The target is TsaE from Burkholderiales, a bacterial protein that helps make the tRNA modification threonylcarbamoyladenosine. Its site combines helices and adjoining loops, rich in positive charge, with a strand bearing an accessible tyrosine.

Target sequence, possibly one domain of the protein: MRKAQLERPRPELVPQRLRIDHLAMLHAPILETAPRRDWHWTTEADTQAFARQLAAAPGLRDAFIELHGDLGAGKTTFVRHLLRALGITGRVKSPTYAVVEPHETPEGLAISHFDFYRFNDPQEWEDAGFRDLFAAPGLKLAEWPEKAAGLLPVADWVLHIRPGDHYARHVTVHAPTALGARLLQDMPL

Starting design, a 64-residue minibinder: MTFLEFVKEMKELYKEEPEIYGTEEGLRAALKEYFKENGMDIEEYPITFEDQFDALWDEIKELQ

Backbone model:
Amino acid sequence: MRKAQLERPRPELVPQRLRIDHLAMLHAPILETAPRRDWHWTTEADTQAFARQLAAAPGLRDAFIELHGDLGAGKTTFVRHLLRALGITGRVKSPTYAVVEPHETPEGLAISHFDFYRFNDPQEWEDAGFRDLFAAPGLKLAEWPEKAAGLLPVADWVLHIRPGDHYARHVTVHAPTALGARLLQDMPL
Amino acid sequence: MTFLEFVKEMKELYKEEPEIYGTEEGLRAALKEYFKENGMDIEEYPITFEDQFDALWDEIKELQ
């Protein structure tokens, strides 16, 4: 259904929408050359400290951050700490079925917390206005971004969390945009 | 044991004893034991515990 009703494109056909493989190939070299930093979160206190440092960075206000990791790896835990550091004191839960949960800091920063785990309908992307949310000012946080592959803009940070020894977490951030690179430089050692 | 492996195990226990492993109380107790076995002190990992419980509960609710 989607395909037949979305082919108003023209120019030789654009396959622009259907150039997913081409875009993926362009993004892969960009990530390879993008600034990269790694962290080791030994305990949750390290996750909290990281979130507080990021919350203090001025460039965060308009950033898009992809959060990668398996179930229980710490994506939502990191988001909870970040939102608390930004002054949001209510209970925060990943918006799995609703796909997006909006927040606003006391200073008026708009935050969209996406969880694409159960996302499987590109029509919902159009009908729910997610494209407009990503284009608007504010912070965007996306869990399970691979479920919306091909629909998302280039992220400022691509953050991977994976378990390490004992209860630690290995965290890798690639920063393929200038905003993301500045955020990365602003993070303490 | 990874959290994913733990969730798979809890789904099997739910099928055998849903009156225990189909409840928030039962699953919290199981997650506390999982934390203990992995050397994770809940007082040092309080948000992690809440996040992992929410994930576990959602997985079990899909079986109901």

All structures and outcomes here are computed predictions, and none has been tested by experiment.

At the start, the binder's fourth helix runs past target E44, T77, R80, K93 and R118, while its first helix meets target D70, L71 and G72. Each mutant is made from the best design so far, the baseline, and compared with it.

What happens with Q52H, in the binder's fourth helix? Predicted binding is reduced. The glutamine donates a hydrogen bond to the backbone of target G72, whereas histidine only rests against that residue. The rigid ring probably cannot place a donor as well, and binder E50 also loses its salt bridge to target R80.

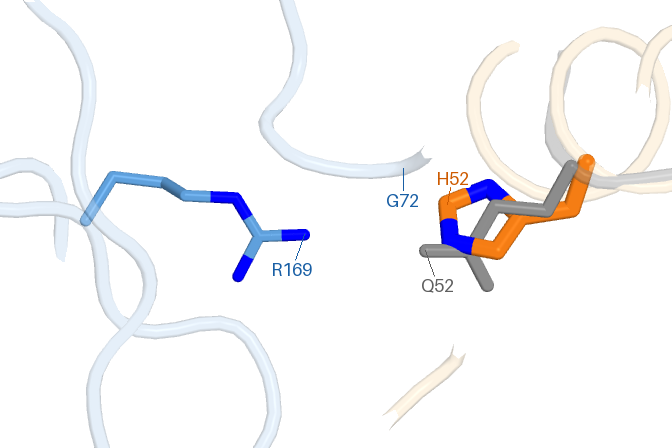
Q52H near target G72 and R169, with the old side chain gray, the new one orange and target residues blue. Each close-up shows one of several predicted models, with close polar atoms joined by dashes; only those that persist from model to model count as bonds in the text.

How does D51Y, in the same helix, fare? It scores far below the baseline. The aspartate lies against target T76 and hydrogen-bonds to T77. With tyrosine, no reliable pose emerges, so new contacts cannot be read, but a bulky ring plausibly does not fit this polar spot.

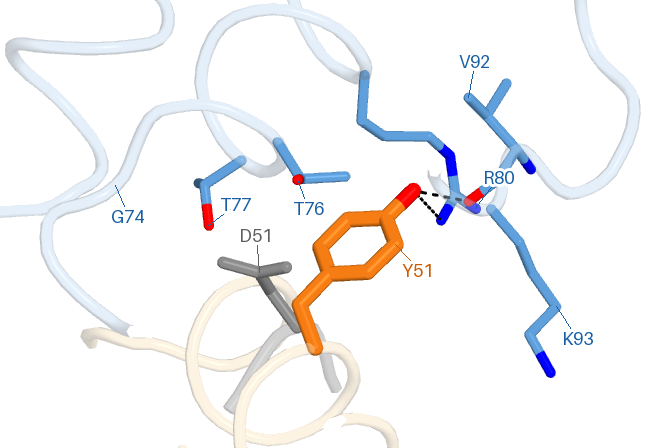
D51Y among target T76, T77, R80 and K93.

What about L4V in the first helix with W57A in the fourth? Predicted binding is improved, and both edits carry forward. Binder V4 keeps the contact with target D70 but gives up L71, which binder V7 now touches, while binder E59 gains a hydrogen bond to target Y117. Neither residue at position 57 holds a steady target contact. Smaller side chains may let the helices settle differently, though neither edit can be credited alone.

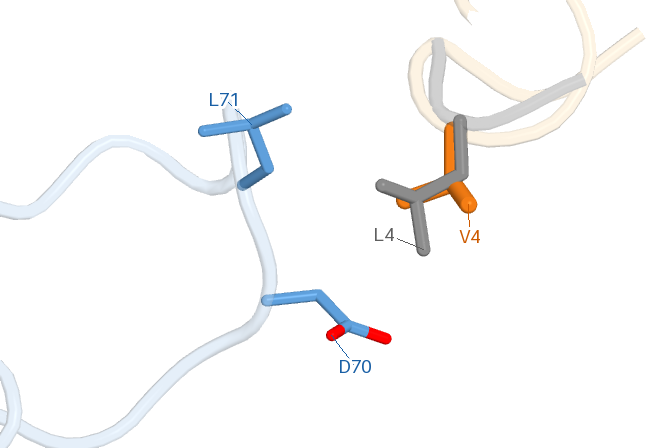
L4V beside target D70 and L71.

Does pairing P46Y with I47E, at the start of the fourth helix, change anything? The pair is predicted to be neutral, so the baseline stays. Binder position 46 only grazes target E44 either way. The isoleucine at 47 lies against target T77, R80, H81 and R84; glutamate loses T77, keeps H81 and forms salt bridges with both arginines. Charge pairing may roughly repay the lost nonpolar contact.

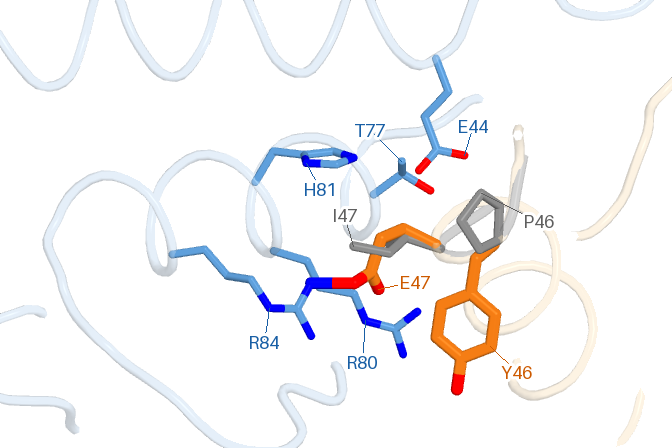
I47E and P46Y with target E44, T77, R80, H81 and R84.

What does A55G do midway along the fourth helix? It is predicted to weaken binding. The alanine's methyl group sits against target L71, which glycine hardly reaches. Losing that hydrophobic contact is a likely cause, and glycine also tends to destabilize helices.

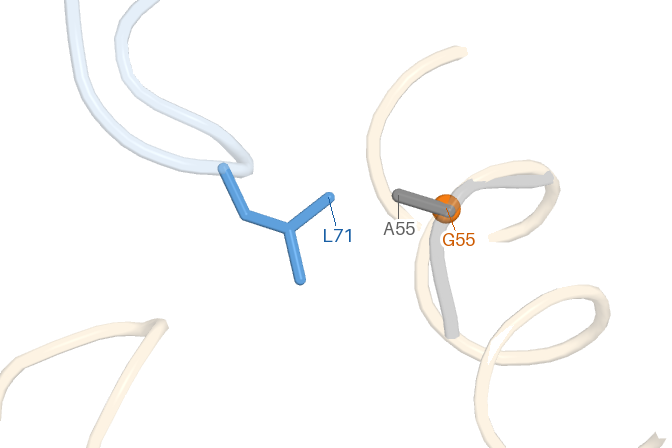
A55G next to target L71.

And if A55R comes with E37Q in the third helix and E44S in the binder's following loop? This mutant scores below the baseline. Arginine retains the contact with target L71 and adds a salt bridge to D115, while binder positions 37 and 44 have little or no target contact before or after. The contacts do not explain the loss, although fitting a long, charged side chain into an alanine's space may be costly.

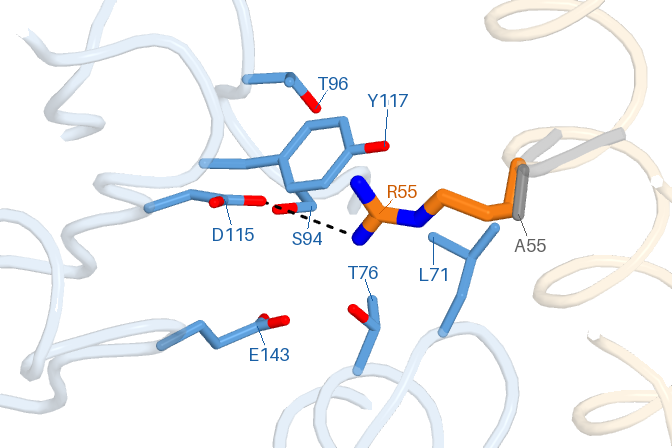
A55R with target L71, T96, D115 and Y117.

What comes of combining Y45F, in that loop, with I47L and E62D in the fourth helix? The result is a predicted gain, and all three edits join the baseline. Without its hydroxyl, the binder's ring at 45 keeps target T43 and trades E44 for Y167. Binder L47 still covers target R80, H81 and R84, exchanging contact with T77 for closer contact with E44. The shorter D62 preserves the hydrogen bond to target Y97 and the salt bridge to R118, and binder D58 now engages Y97 too. These modest changes may improve the fit, but their shares cannot be separated.

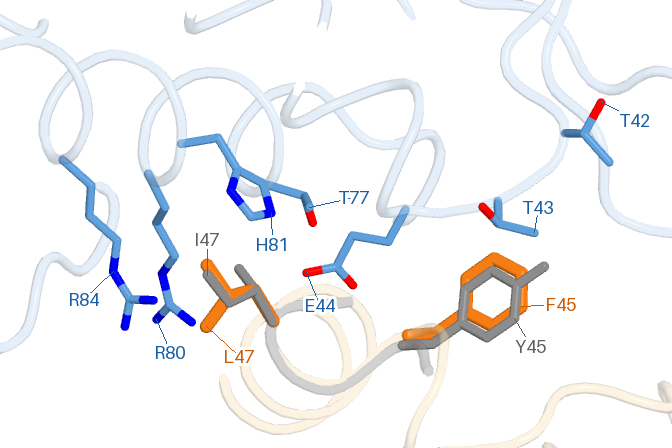
I47L and Y45F near target T43, E44, R80, H81 and R84.

How does N38Q, in the third helix, compare? It is predicted to strengthen binding and is kept. The asparagine rests against target Y167, yet the longer glutamine only brushes it. Binder E44 picks up a contact with target T43, but the contacts offer no clear reason for the gain.

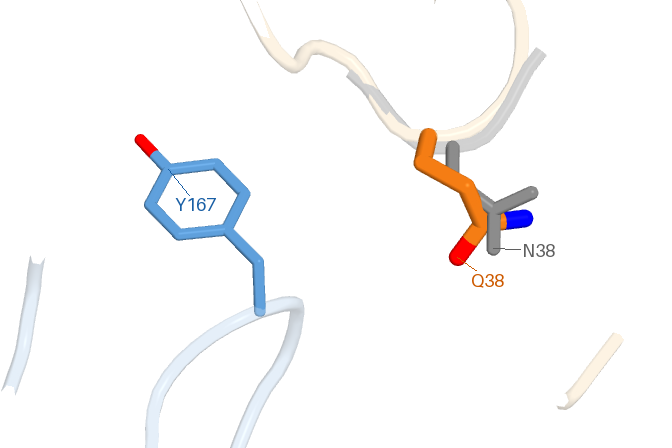
N38Q beside target Y167.

What follows from the loop edit E44I together with D51S and D58E in the fourth helix? There is a large predicted loss. The pose shifts, with binder position 44 moving from target T43 to Y167 and R169, and position 58 from Y97 to R91. Binder D51 hydrogen-bonds to both the backbone and side chain of target T77 and forms a salt bridge with R80; serine manages only a hydrogen bond to R80. Binder D54 and D62 lose interactions too. Removing the aspartate may unmoor the helix, though the other edits could contribute.

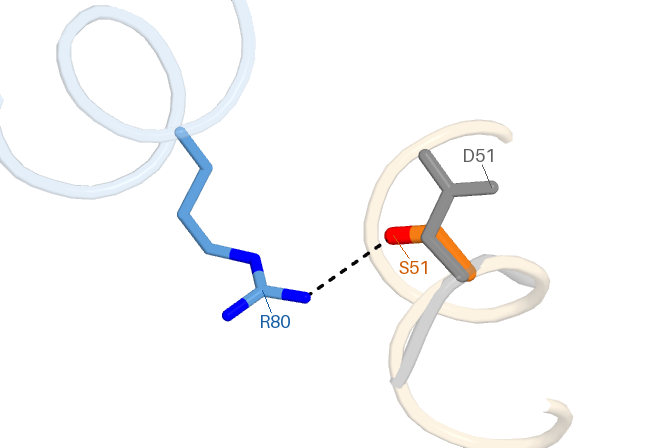
D51S near target R80, with the old binder laid onto the new pose.

Do F3Y in the first helix and Q38I in the third make a difference? Predicted binding is unchanged, and neither is kept. Tyrosine covers target L71 and G72 as phenylalanine does, and isoleucine is as marginal to target Y167 as glutamine. The shared aromatic ring probably does the work at binder position 3.

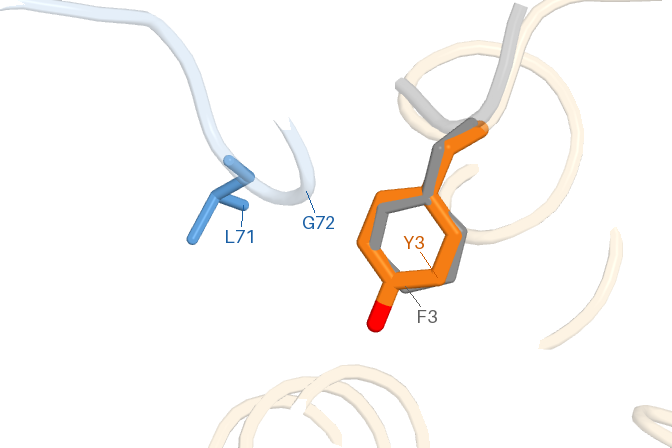
F3Y against target L71 and G72.

What is the effect of V4N in the first helix? The edit is predicted to be neutral, leaving the baseline in place. Both valine and asparagine only skim target D70 and L71 here, which suggests that this binder position is peripheral enough to accept a polar group.

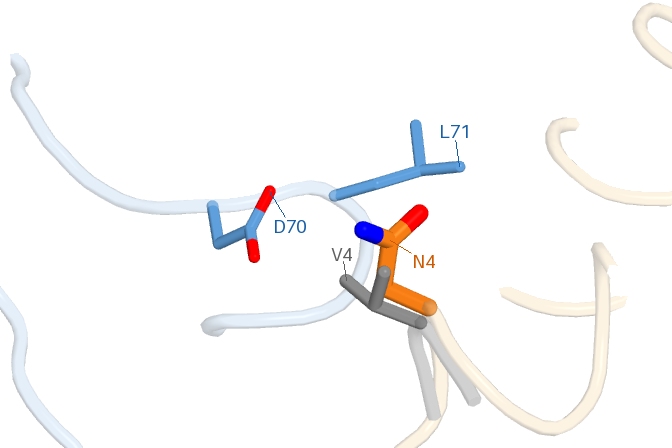
V4N near target D70 and L71.

How do F3T and L47E, in the first and fourth helices, fare together? Predicted binding is sharply reduced. Threonine keeps target G72 but loses L71. Glutamate again forms salt bridges with target R80 and R84, this time without touching H81. Since glutamate at binder position 47 was tolerated in an earlier mutant, the missing ring at position 3 is a reasonable suspect, but it is not isolated.

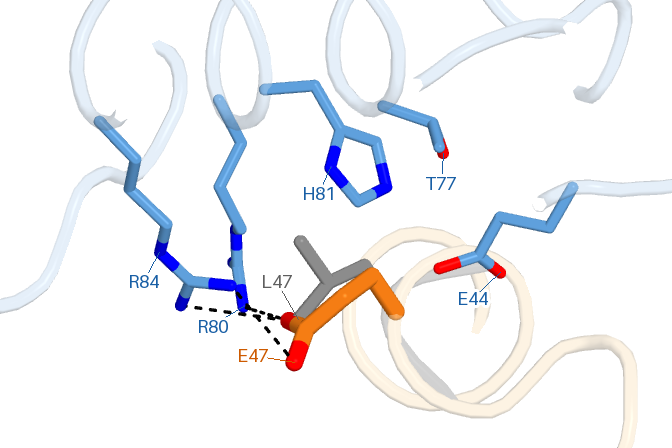
L47E with target E44, R80, H81 and R84.

What does M40I do in the loop after the third helix? It is predicted to be beneficial and becomes part of the baseline. Methionine touches target Y167, while isoleucine reaches H166 as well. Binder Y34 and F35 also close in on Y167, and V7 on target L71. The stiffer, branched side chain seems to help gather a hydrophobic cluster around the target's tyrosine.

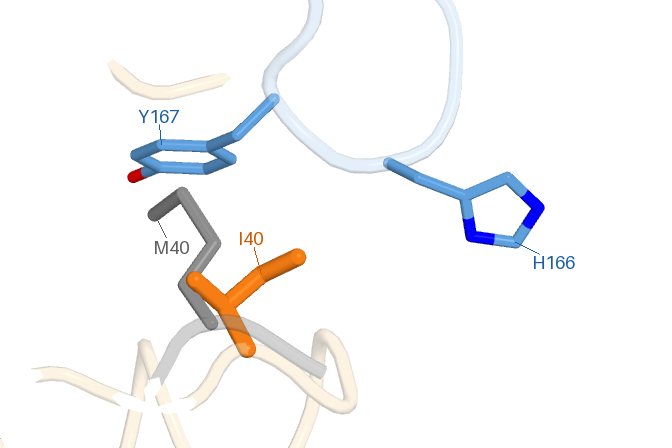
M40I beside target H166 and Y167.

What about the binder's loop edit E44K with L47N and E59N in the fourth helix? The mutant falls far below the baseline in predicted binding. Position 44 remains marginal. Asparagine at 47 adds a hydrogen bond to target E44 but leaves H81 and R84. At 59, the glutamate's hydrogen bond to target Y117 and salt bridge to R118 both vanish, as expected for a shorter, uncharged side chain. Either set of losses could be responsible.

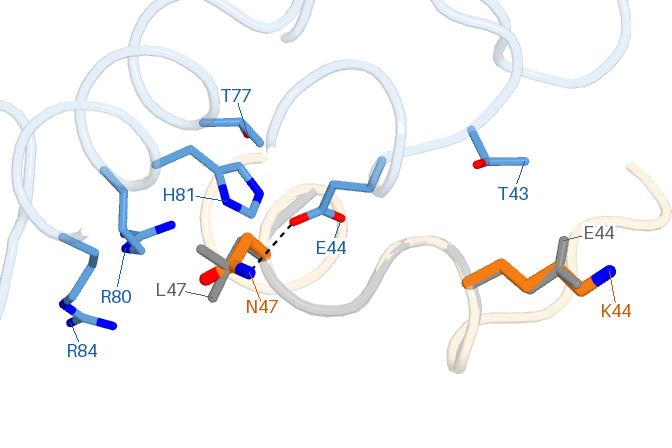
L47N and E44K near target T43, E44, R80, H81 and R84.

Where does D51M, in the fourth helix, leave the design? It is predicted to be deleterious. Methionine lies against target T76, T77 and R80, but cannot reproduce the aspartate's hydrogen bonds to T77 or its salt bridge to R80. This lone edit suggests that filling the space is not enough, and that the carboxylate itself matters.

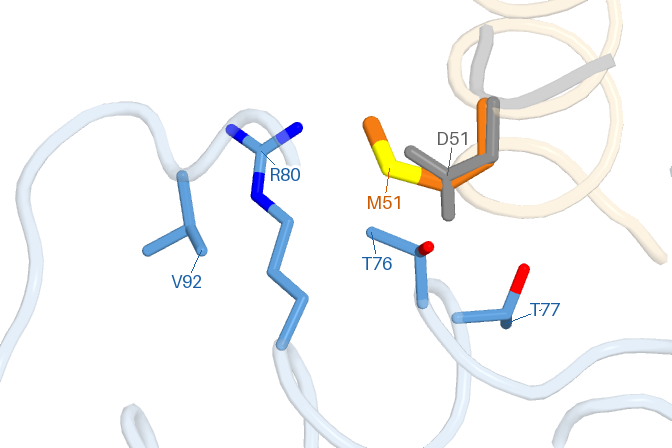
D51M among target T76, T77, R80 and V92.

How does V4I in the first helix do alongside the loop edit F45I? The pair brings a large predicted loss. Binder position 4 touches target D70 either way. At 45, however, phenylalanine spans target T43, E44 and Y167, while isoleucine reaches only Y167. Binder Y34 and F35 also part from Y167, and V7 from target L71. Losing the broad ring is the likelier cause, though V4I may share the blame.

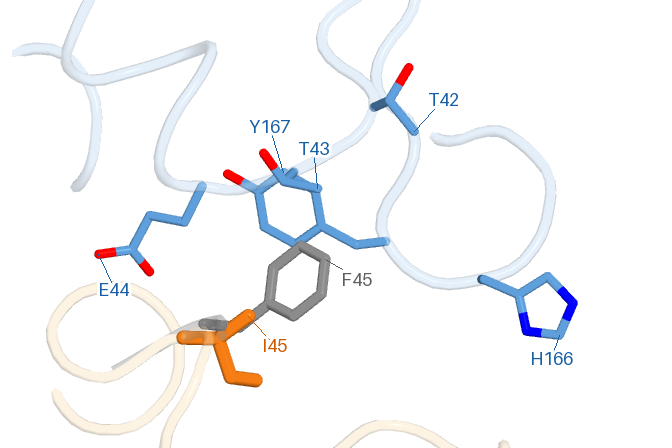
F45I with target T43, E44, H166 and Y167.

What results from Y34Q in the third helix and L47R in the fourth? They are predicted to weaken binding greatly. Glutamine drops the tyrosine's contact with target Y167. Arginine loses the leucine's contacts with target H81 and R84 and brings positive charge close to R80. Repulsion and lost packing are both plausible contributors.

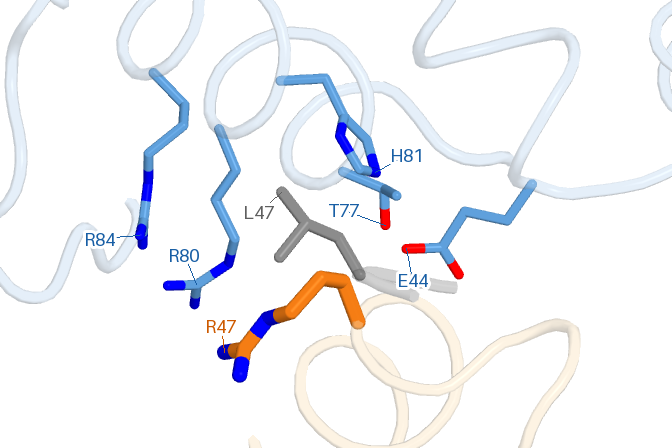
L47R near target E44, R80, H81 and R84.

What happens with F45H in the binder's loop? It scores about level with the baseline and is not kept. Histidine spans target T43, E44 and Y167 just as phenylalanine does, although binder Y34 and F35 slip away from Y167. A flat ring appears to matter more here than strong hydrophobicity.

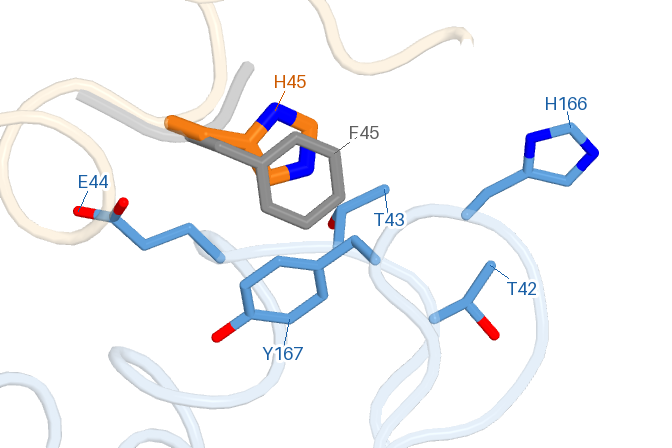
F45H with target T43, E44, H166 and Y167.

The best design overall carries L4V, N38Q, M40I, Y45F, I47L, W57A and E62D. It scores far above the starting design, with a confidently predicted interface.

Final design: MTFVEFVKEMKELYKEEPEIYGTEEGLRAALKEYFKEQGIDIEEFPLTFEDQFDALADEIKDLQ

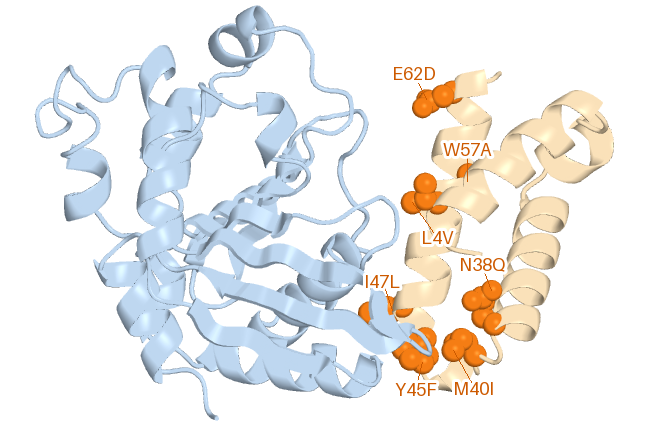
The final complex, with the target pale blue, the binder pale orange and side chains that differ from the start as orange spheres.

For this target, the predictions favor a helix whose acidic side chains meet the site's positive charges and polar groups. Binder D51 pairs with target T77 and R80, D54 with R91, D58 with K93 and Y97, E59 with Y117 and R118, and D62 with Y97 and R118. The evidence is strongest for D51, while glutamine at 52 is favored for its hydrogen bond to the backbone of target G72.

Around these, the predictions favor shaped, mostly nonpolar contacts: an aromatic ring at binder position 3 and alanine at 55 against target L71, isoleucine at 40 and a ring at 45 beside target Y167, and leucine at 47 over target R80, H81 and R84. They argue against replacing D51, or putting histidine at 52 or glycine at 55. Less certainly, since those edits come in combinations, they disfavor removing the rings at 3 and 45, shortening and neutralizing E59, and placing asparagine or arginine at 47 or arginine at 55.